Researcher: The surface this antibody Fv covers spans helices, a short loop and neighbouring strands of a Paenibacillus Fe2+/Zn2+ uptake regulation protein.

The target sequence is: MIGGIPLTKRQSIVLSMLKRTWSPTTAIDIYTALHKENRHVSLSTIYLSLKLFVKEGWVEEIDGEGSSKYYVVNGESLIGA

The starting Fv is: VH: QVQLVQSGAEVKKPGASVKVSCKASGYTFTSYDIHWVRQAPGQGLEWIGKIFPGVDYTHFNQKFEDRATLTVDRSTSTVYMELSSLRSEDTAVYYCAKSDFFIMDYWGQGTTVTVSS VL: DIQMTQSPSSLSASVGDRVTITCRTSGNIEGALAWYQQKPGKAPKLLIYNADNLADAVPSRFSGSGSGTDYTLTISSLQPEDFATYYCQHYFRPPHTFGGGTKVEIK

In silico complex, binder last:
């Protein structure tokens, strides 16, 4: 649970991954890292989770080169924990 | 093979600045953070901050935020850490470290910075 | 900022002993904790990440455990090469602070 919003188990896994780096990360990087930990979360679930996190202001989306998108936790929304 | 090679030792006077380089090789430079950590003589490890070279994203320990600057030169795969307004308590070994998504898995050899009157 | 309290600050043990080092945090870090080994004049070396995962090429006599605010590094059978200082570090949120270190001396 974050900000009083219940997260699914897979959404919590994705958010926990992002919180460990506090650094810009692509959806593919998240996918790769989770699979190295034997935690199988589909790429579509990762994109949907990121969309929710961006909508709620927990995660910032940063434009990279080309059409690449980077995601980083928004410290302002998470520091109050 | 991942390698981080740092610039040589520096001796500075109080009030000066120091700029330490960290040249990375053996991996995709723009895909991983570089962290800076220091260790004063006989003391523990202190995190200074980090930079993500892919988009120049930085985050600093608040203690250093006013005095530390992290920059990159992507053409040479090199990160620079500059610390200004030096004091004697800034005397330390300064390390750069590459992190994967999770942790600092490769470290530079360290750069000794001595600040003395 | 999350404070890291590491204990003991030093210890002496014999080859073959079981050694336990603890790290207590001022807030829940959800297992975002690493252990490092540092020998004099050398950069730290990663031993354990995510509280209980052994890093590559680290001997199996090293193990990590814990959750929440209490974490432990264990050396099941101390070897002469394990003489070093050990640091815990969290990466739950910035700043990524380190514990004060535990110096392990072999008697």
């Amino acid at each position: 649970m974050i900000g009083g919003i219940p997260l699914t188990k897979r959404q919590s896994i994705v958010l926990s991954m992002l919180k460990r780096t506090w650094s810009p990360t692509t959806a593919i990087d998240i996918y790769t890292a989770l699979h190295k930990e034997n935690r199988h979360v589909s790429l579509s679930t990762i994109y949907l989770s990121l969309k929710l996190f961006v909508k709620e202001g927990w995660v910032e989306e940063i434009d990279g080169e080309g059409s690449s998108k980077y995601y980083v936790v928004n410290g302002e929304s998470l520091i109050g924990a | 093979q991942v390698q981080l090679v740092q610039s040589g030792a520096e001796v500075k006077k109080p009030g000066a600045s120091v700029k330490v380089s960290c040249k990375a090789s053996g991996y995709t430079f723009t895909s991983y953070d570089i962290h800076w950590v220091r260790q004063a003589p006989g003391q523990g490890l202190e995190w200074i901050g980090k930079i993500f070279p892919g988009v120049d994203y930085t985050h600093f320990n608040q203690k250093f935020e006013d005095r530390a600057t992290l920059t990159v030169d992507r053409s040479t795969s090199t990160v620079y850490m500059e610390l200004s307004s030096l004091r004697s308590e800034d005397t330390a070994v300064y390390y750069c470290a590459k992190s994967d998504f999770f942790i600092m898995d490769y470290w530079g050899q360290g750069t000794t910075v001595t600040v003395s009157s | 900022d999350i404070q890291m309290t590491q204990s003991p600050s030093s210890l002496s043990a014999s080859v073959g002993d079981r050694v336990t080092i603890t790290c207590r945090t001022s807030g829940n870090i959800e297992g975002a904790l690493a252990w490092y080994q540092q020998k004099p004049g050398k950069a730290p070396k990663l031993l354990i990440y995510n509280a209980d995962n052994l890093a590559d090429a680290v001997p199996s006599r090293f193990s990590g455990s814990g959750s929440g605010t209490d974490y432990t590094l264990t050396i099941s059978s101390l070897q002469p090469e394990d003489f070093a200082t050990y640091y815990c570090q969290h990466y739950f949120r910035p700043p990524h602070t380190f514990g004060g270190g535990t110096k392990v001396e072999i008697k």

How do they meet?

Modeller: All structures and binding effects here are predictions from modelled interfaces, not measurements. Numbering is sequential along each chain, and I label binder residues heavy or light. Heavy CDR-H2 covers target P24 and the strand residues I62, Y70 and V72. CDR-H3 lies against the helices around target M17 and A33, while the light chain meets target R20 and W22. Each variant is compared with the parent, the best design so far.

Researcher: Is the predicted effect of heavy Y57N with light F92E/R93S positive, negative or null?

Modeller: Strongly negative. In the parent, heavy Y57 rests on target P24, I62 and V72, and light F92 and R93 touch target W22. The variant has no reliable pose. A small, polar asparagine may cover that hydrophobic patch poorly, but the edits are not separated.

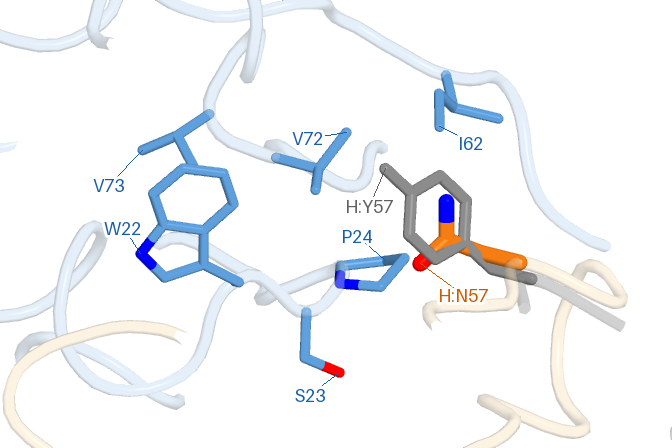
Heavy Y57N near target P24, I62 and V72, with the old side chain gray, the new one orange and target residues blue. These views use one predicted model apiece and draw its polar contacts as dashes; a bond that most other predictions lack is treated as absent in the text.

Researcher: Suppose we introduce heavy F101L with light F92Y/R93S. What happens to binding?

Modeller: Predicted binding stays put. Heavy F101 packs against target M17, T21, T25 and A33, whereas leucine only grazes T21 and A33. Light Y92 adds packing and a hydrogen bond with target K19, and light S93 still touches target W22. Gains and losses may cancel.

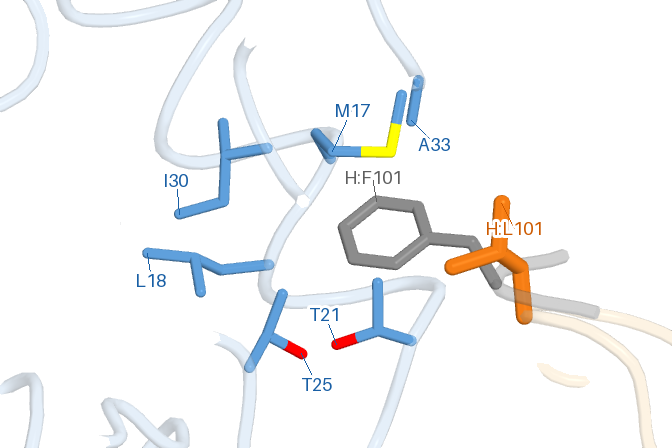
Heavy F101L beside target M17, T21, T25 and A33.

Researcher: Does binding rise after heavy V55R/Y57D with light F92Y?

Modeller: No, it is predicted to fall sharply, and no dependable pose emerges. Heavy V55 and Y57 normally cover target P24 and the adjacent strands. Burying charges there is probably costly, though neither edit is isolated.

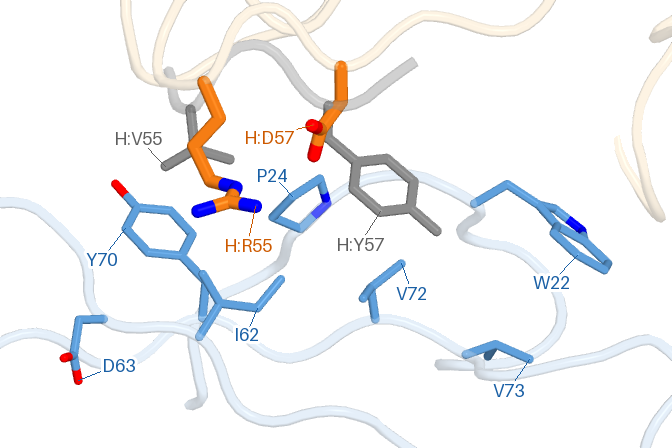
Heavy V55R/Y57D near target P24, I62, Y70 and V72.

Researcher: Is light F92Y alone a stronger binder?

Modeller: No, it is predicted to bind about as well. Tyrosine keeps the backbone hydrogen bond to target W22 and reaches target K19, but light A32 loses its packing on target R20. An extra hydrogen bond need not bring a net gain.

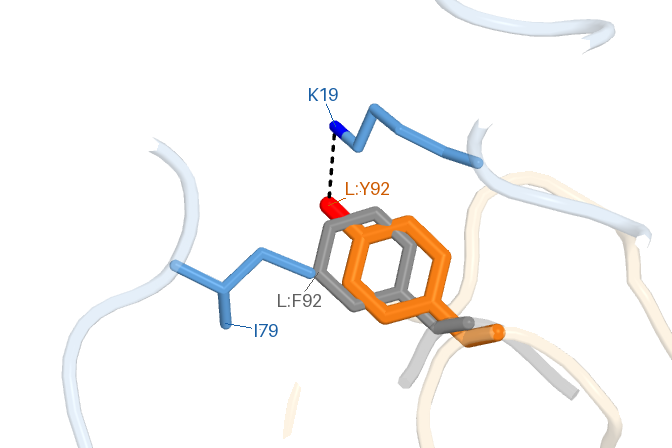
Light F92Y with target K19 and I79.

Researcher: Tell me whether heavy D33S with light Y91E/P94A leaves binding better or worse.

Modeller: Neither; predicted binding looks about equal. Heavy S33 keeps a hydrogen bond to target S23 and adds one to the W22 backbone. Light A94 gives up proline's contact with target W22, while light E91, heavy H35 and heavy K50 now pack there. Other contacts drop away, so this looks like an even exchange.

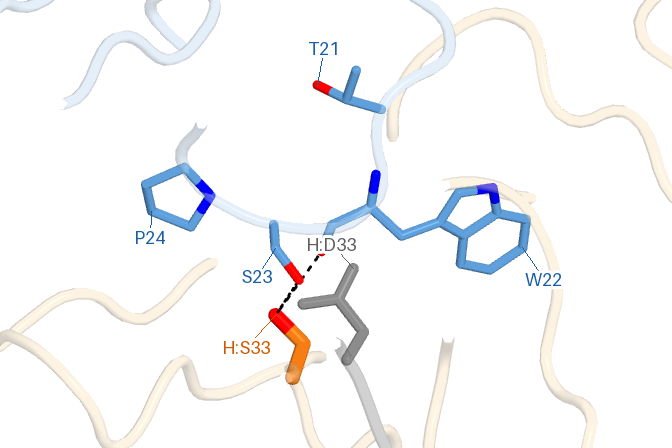
Heavy D33S beside target T21, W22, S23 and P24.

Researcher: What sign does the effect of heavy Y57D/F101L with light A32V take?

Modeller: Negative, by a wide predicted margin, with no trustworthy pose. Heavy F101L has been tolerated in other company, so suspicion falls on the charge replacing the heavy Y57 ring, or on valine crowding target R20 where light A32 fits.

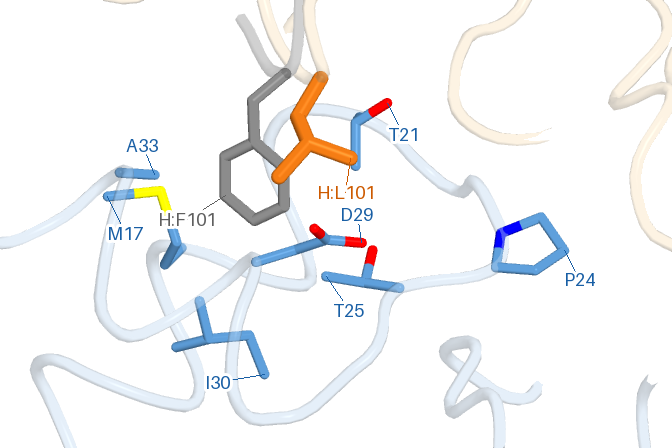
Heavy F101L near target M17, T21, T25 and A33.

Researcher: What happens to binding with heavy F101L and light F92E/R93S?

Modeller: Predicted binding increases, and this becomes the parent. Light E92 trades the backbone bond to target W22 for a salt bridge with target R20. Heavy L101 packs on target T21 and A33, and light S93 leaves W22 and brushes target K19. The matching variant with light Y92 is neutral, so glutamate makes the difference in this background, probably through charge pairing.

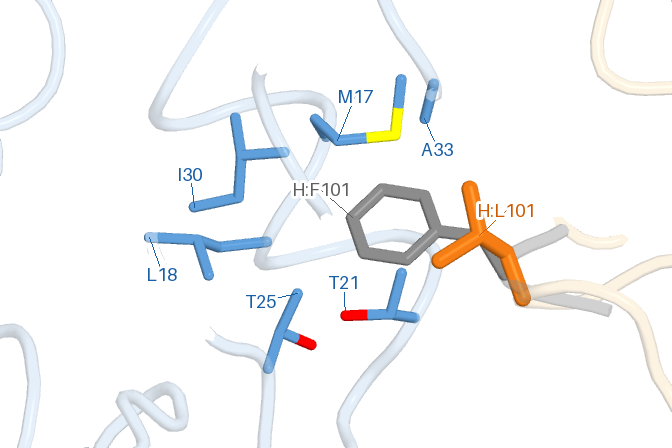
Heavy F101L among target M17, T21, T25 and A33.

Researcher: Determine whether binding rises after light P94E.

Modeller: No, it falls steeply in the prediction, and no pose is credible. Light P94 packs on target W22. Alanine is tolerated here in an earlier combination, so the trouble may be a longer, charged side chain beside the indole ring, more than the loss of proline.

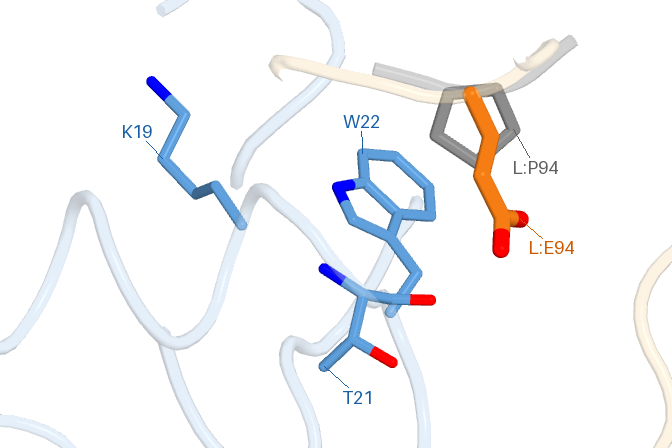
Light P94E near target K19, T21 and W22.

Researcher: Is the heavy D33N variant a stronger binder?

Modeller: Yes, it is predicted to be stronger, and it becomes the parent. Asparagine keeps the hydrogen bond to target S23, while heavy K50 loses one to the target W22 backbone and heavy L101 leaves target A33. Those contacts don't explain the gain. A neutral amide may simply cost less to bury than a carboxylate.

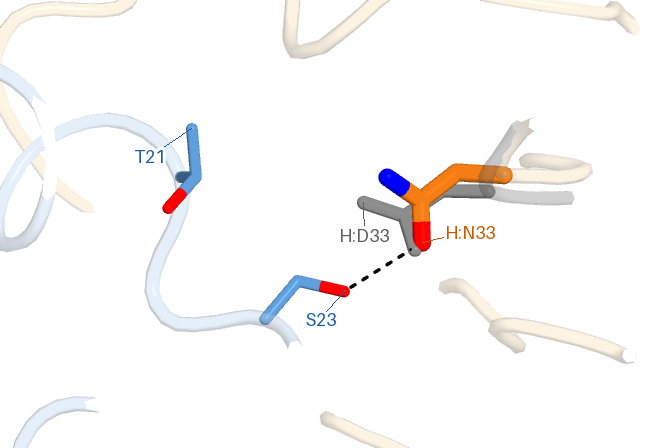
Heavy D33N beside target T21 and S23.

Researcher: Does light E30D leave binding better or worse than the parent's?

Modeller: Neither; the two are predicted to be about equal. The shorter acid retains the backbone hydrogen bond to target R20 and adds a salt bridge to target R39, which may be too exposed to contribute much. The parent stays.

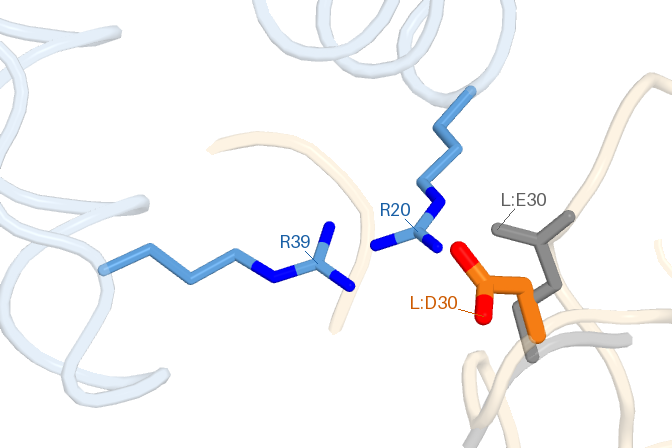
Light E30D with target R20 and R39.

Researcher: Is the effect of heavy Y57V with light A32L/Y91R positive, negative or null?

Modeller: Heavily negative in the prediction, with no settled pose. Valine has less reach than heavy Y57 over target P24 and V72. Meanwhile, the light edits put bulk and positive charge near target R20, which light A32 packs on and light Y91 skims. Any of these could be responsible.

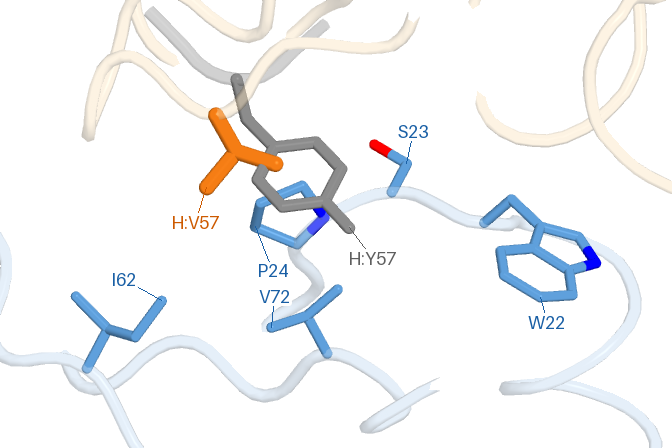
Heavy Y57V near target S23, P24, I62 and V72.

Researcher: Say we introduce heavy D56N/S99Q with light E30D. What does binding do?

Modeller: It is predicted to increase, making this the parent. Heavy Q99 reaches the target T21 backbone with a hydrogen bond that serine lacks, and light D30 forms a salt bridge with target R20. Heavy 56 makes no lasting contact either way. Heavy N33 and W47 gain contacts with target W22, although heavy K50 loses its bond to T21 and heavy D100 its salt bridge to target K36. Since light E30D alone is neutral, the heavy edits probably matter, but I can't divide the credit.

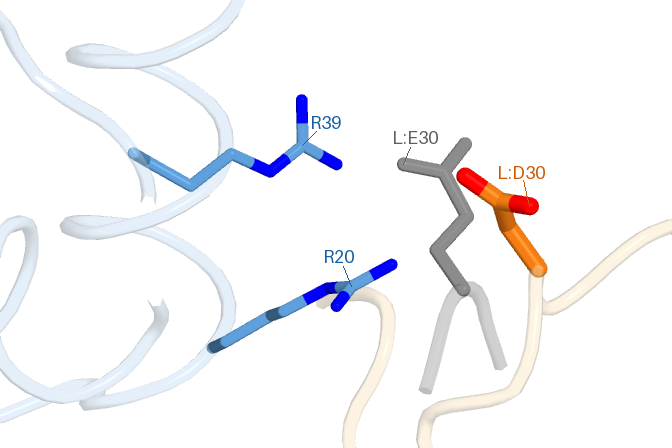
Light E30D alongside target R20 and R39.

Researcher: Does binding go up after heavy F52I/V55Y/Y57W?

Modeller: No, predicted binding drops a long way, and no pose holds up. The parent's side chains fit together over target P24, I62, Y70 and V72. All the replacements can pack against hydrophobic surfaces, so shape is the likelier problem.

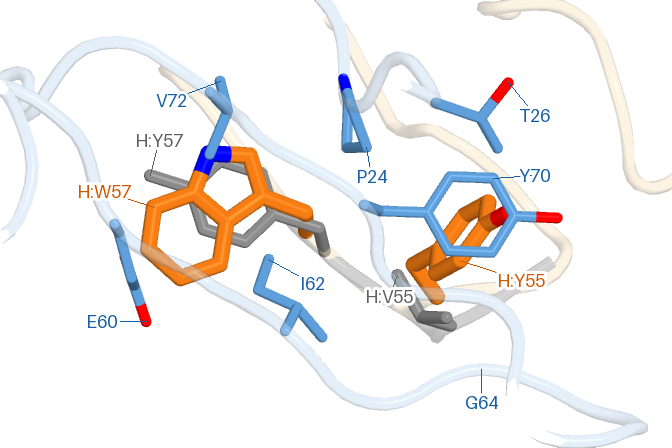
Heavy V55Y/Y57W laid onto the parent's pose, near target P24, I62, Y70 and V72.

Researcher: Does heavy H59I with light E92W/P94M make a stronger binder?

Modeller: No, a much weaker one is predicted. Heavy I59 and light M94 still touch target W22, and light W92 packs on target K19. However, the light E92 salt bridge to target R20 disappears, as do the heavy N33 and W47 contacts with W22. Losing that charge pair is one plausible cause.

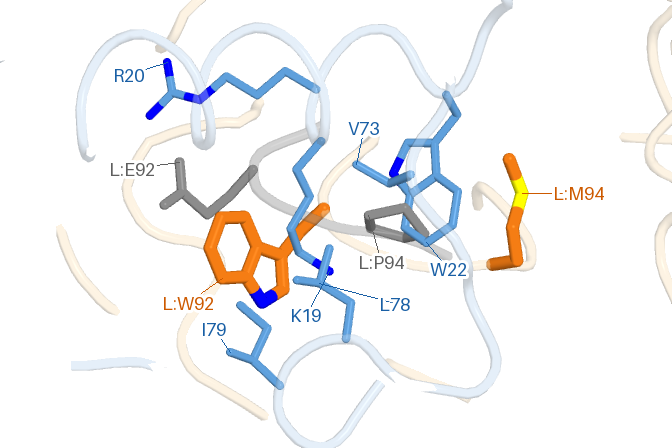
Light E92W/P94M near target K19, R20 and W22.

Researcher: Tell me whether light D30R makes binding better or worse.

Modeller: Far worse, as predicted for this single edit. The backbone hydrogen bond to target R20 survives, but the salt bridge goes and the pose shifts, taking heavy N33 and W47 off target W22. Repulsion between the arginines is a reasonable inference.

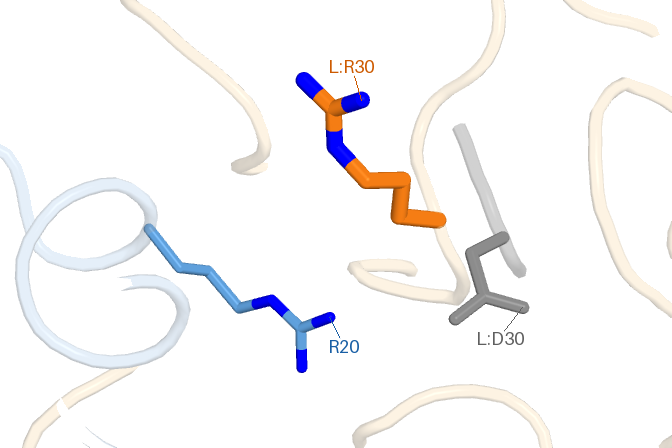
Light D30R beside target R20.

Researcher: Is heavy S31G positive, negative or null for affinity?

Modeller: The predicted effect is markedly negative. Serine has no steady target contact and glycine only grazes target D29, so local contacts don't explain it. Heavy L101 gains packing, but heavy N33 and W47 again lose target W22. Glycine may loosen CDR-H1.

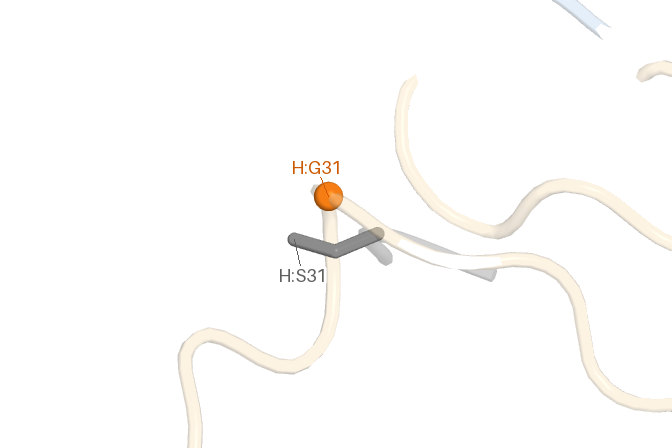
Heavy S31G, with no target residue close enough to be drawn.

Researcher: What happens to binding if we introduce light Y91G?

Modeller: Predicted binding decreases greatly, leaving no convincing pose. Light Y91 only skims target K19 and R20, so its role may be to support CDR-L3. Glutamate is tolerated here in an earlier combination, which suggests that the position needs a side chain, though not necessarily a ring.

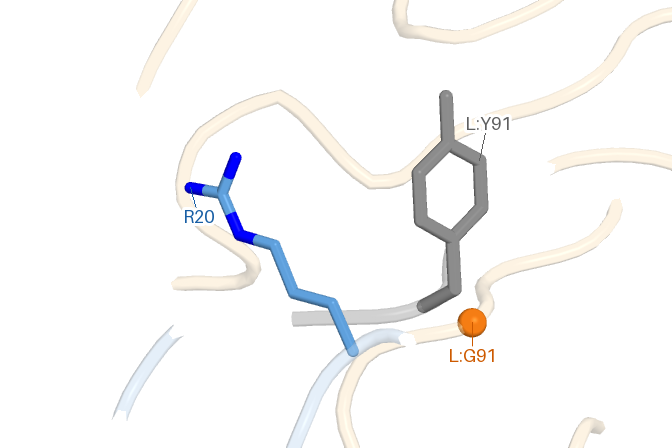
Light Y91G laid onto the parent's pose, near target R20.

Researcher: Which design comes out best overall?

Modeller: The one carrying heavy D33N/D56N/S99Q/F101L and light E30D/F92E/R93S. It is predicted to bind far better than the start, with moderate confidence in the interface.

Its sequence is: VH: QVQLVQSGAEVKKPGASVKVSCKASGYTFTSYNIHWVRQAPGQGLEWIGKIFPGVNYTHFNQKFEDRATLTVDRSTSTVYMELSSLRSEDTAVYYCAKQDLFIMDYWGQGTTVTVSS VL: DIQMTQSPSSLSASVGDRVTITCRTSGNIDGALAWYQQKPGKAPKLLIYNADNLADAVPSRFSGSGSGTDYTLTISSLQPEDFATYYCQHYESPPHTFGGGTKVEIK

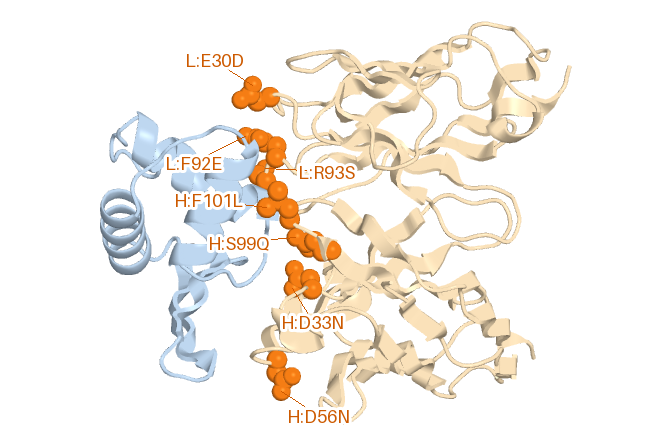
The whole final complex, with the target pale blue, the binder pale orange and side chains that differ from the start as orange spheres.

Researcher: What does this target want from a binder?

Modeller: The predictions favor acids at light 30 and 92 to pair with target R20, with the small light A32 alongside. Along target T21 to S23, they favor neutral hydrogen bonders: asparagine at heavy 33 and, less certainly, glutamine at heavy 99. Target W22 is enclosed by light P94, P95 and H96 and heavy W47, K50 and H59, while heavy L101 and F102 supply hydrophobic packing on the helices.

Over target P24 and the strands, they favor keeping heavy F52, V55 and Y57. Every variant that replaces heavy Y57 fares far worse, although it is never edited alone. They argue against charge on that patch, arginine at light 30, glutamate at light 94, and glycine at heavy 31 or light 91, where even residues with little target contact appear to matter.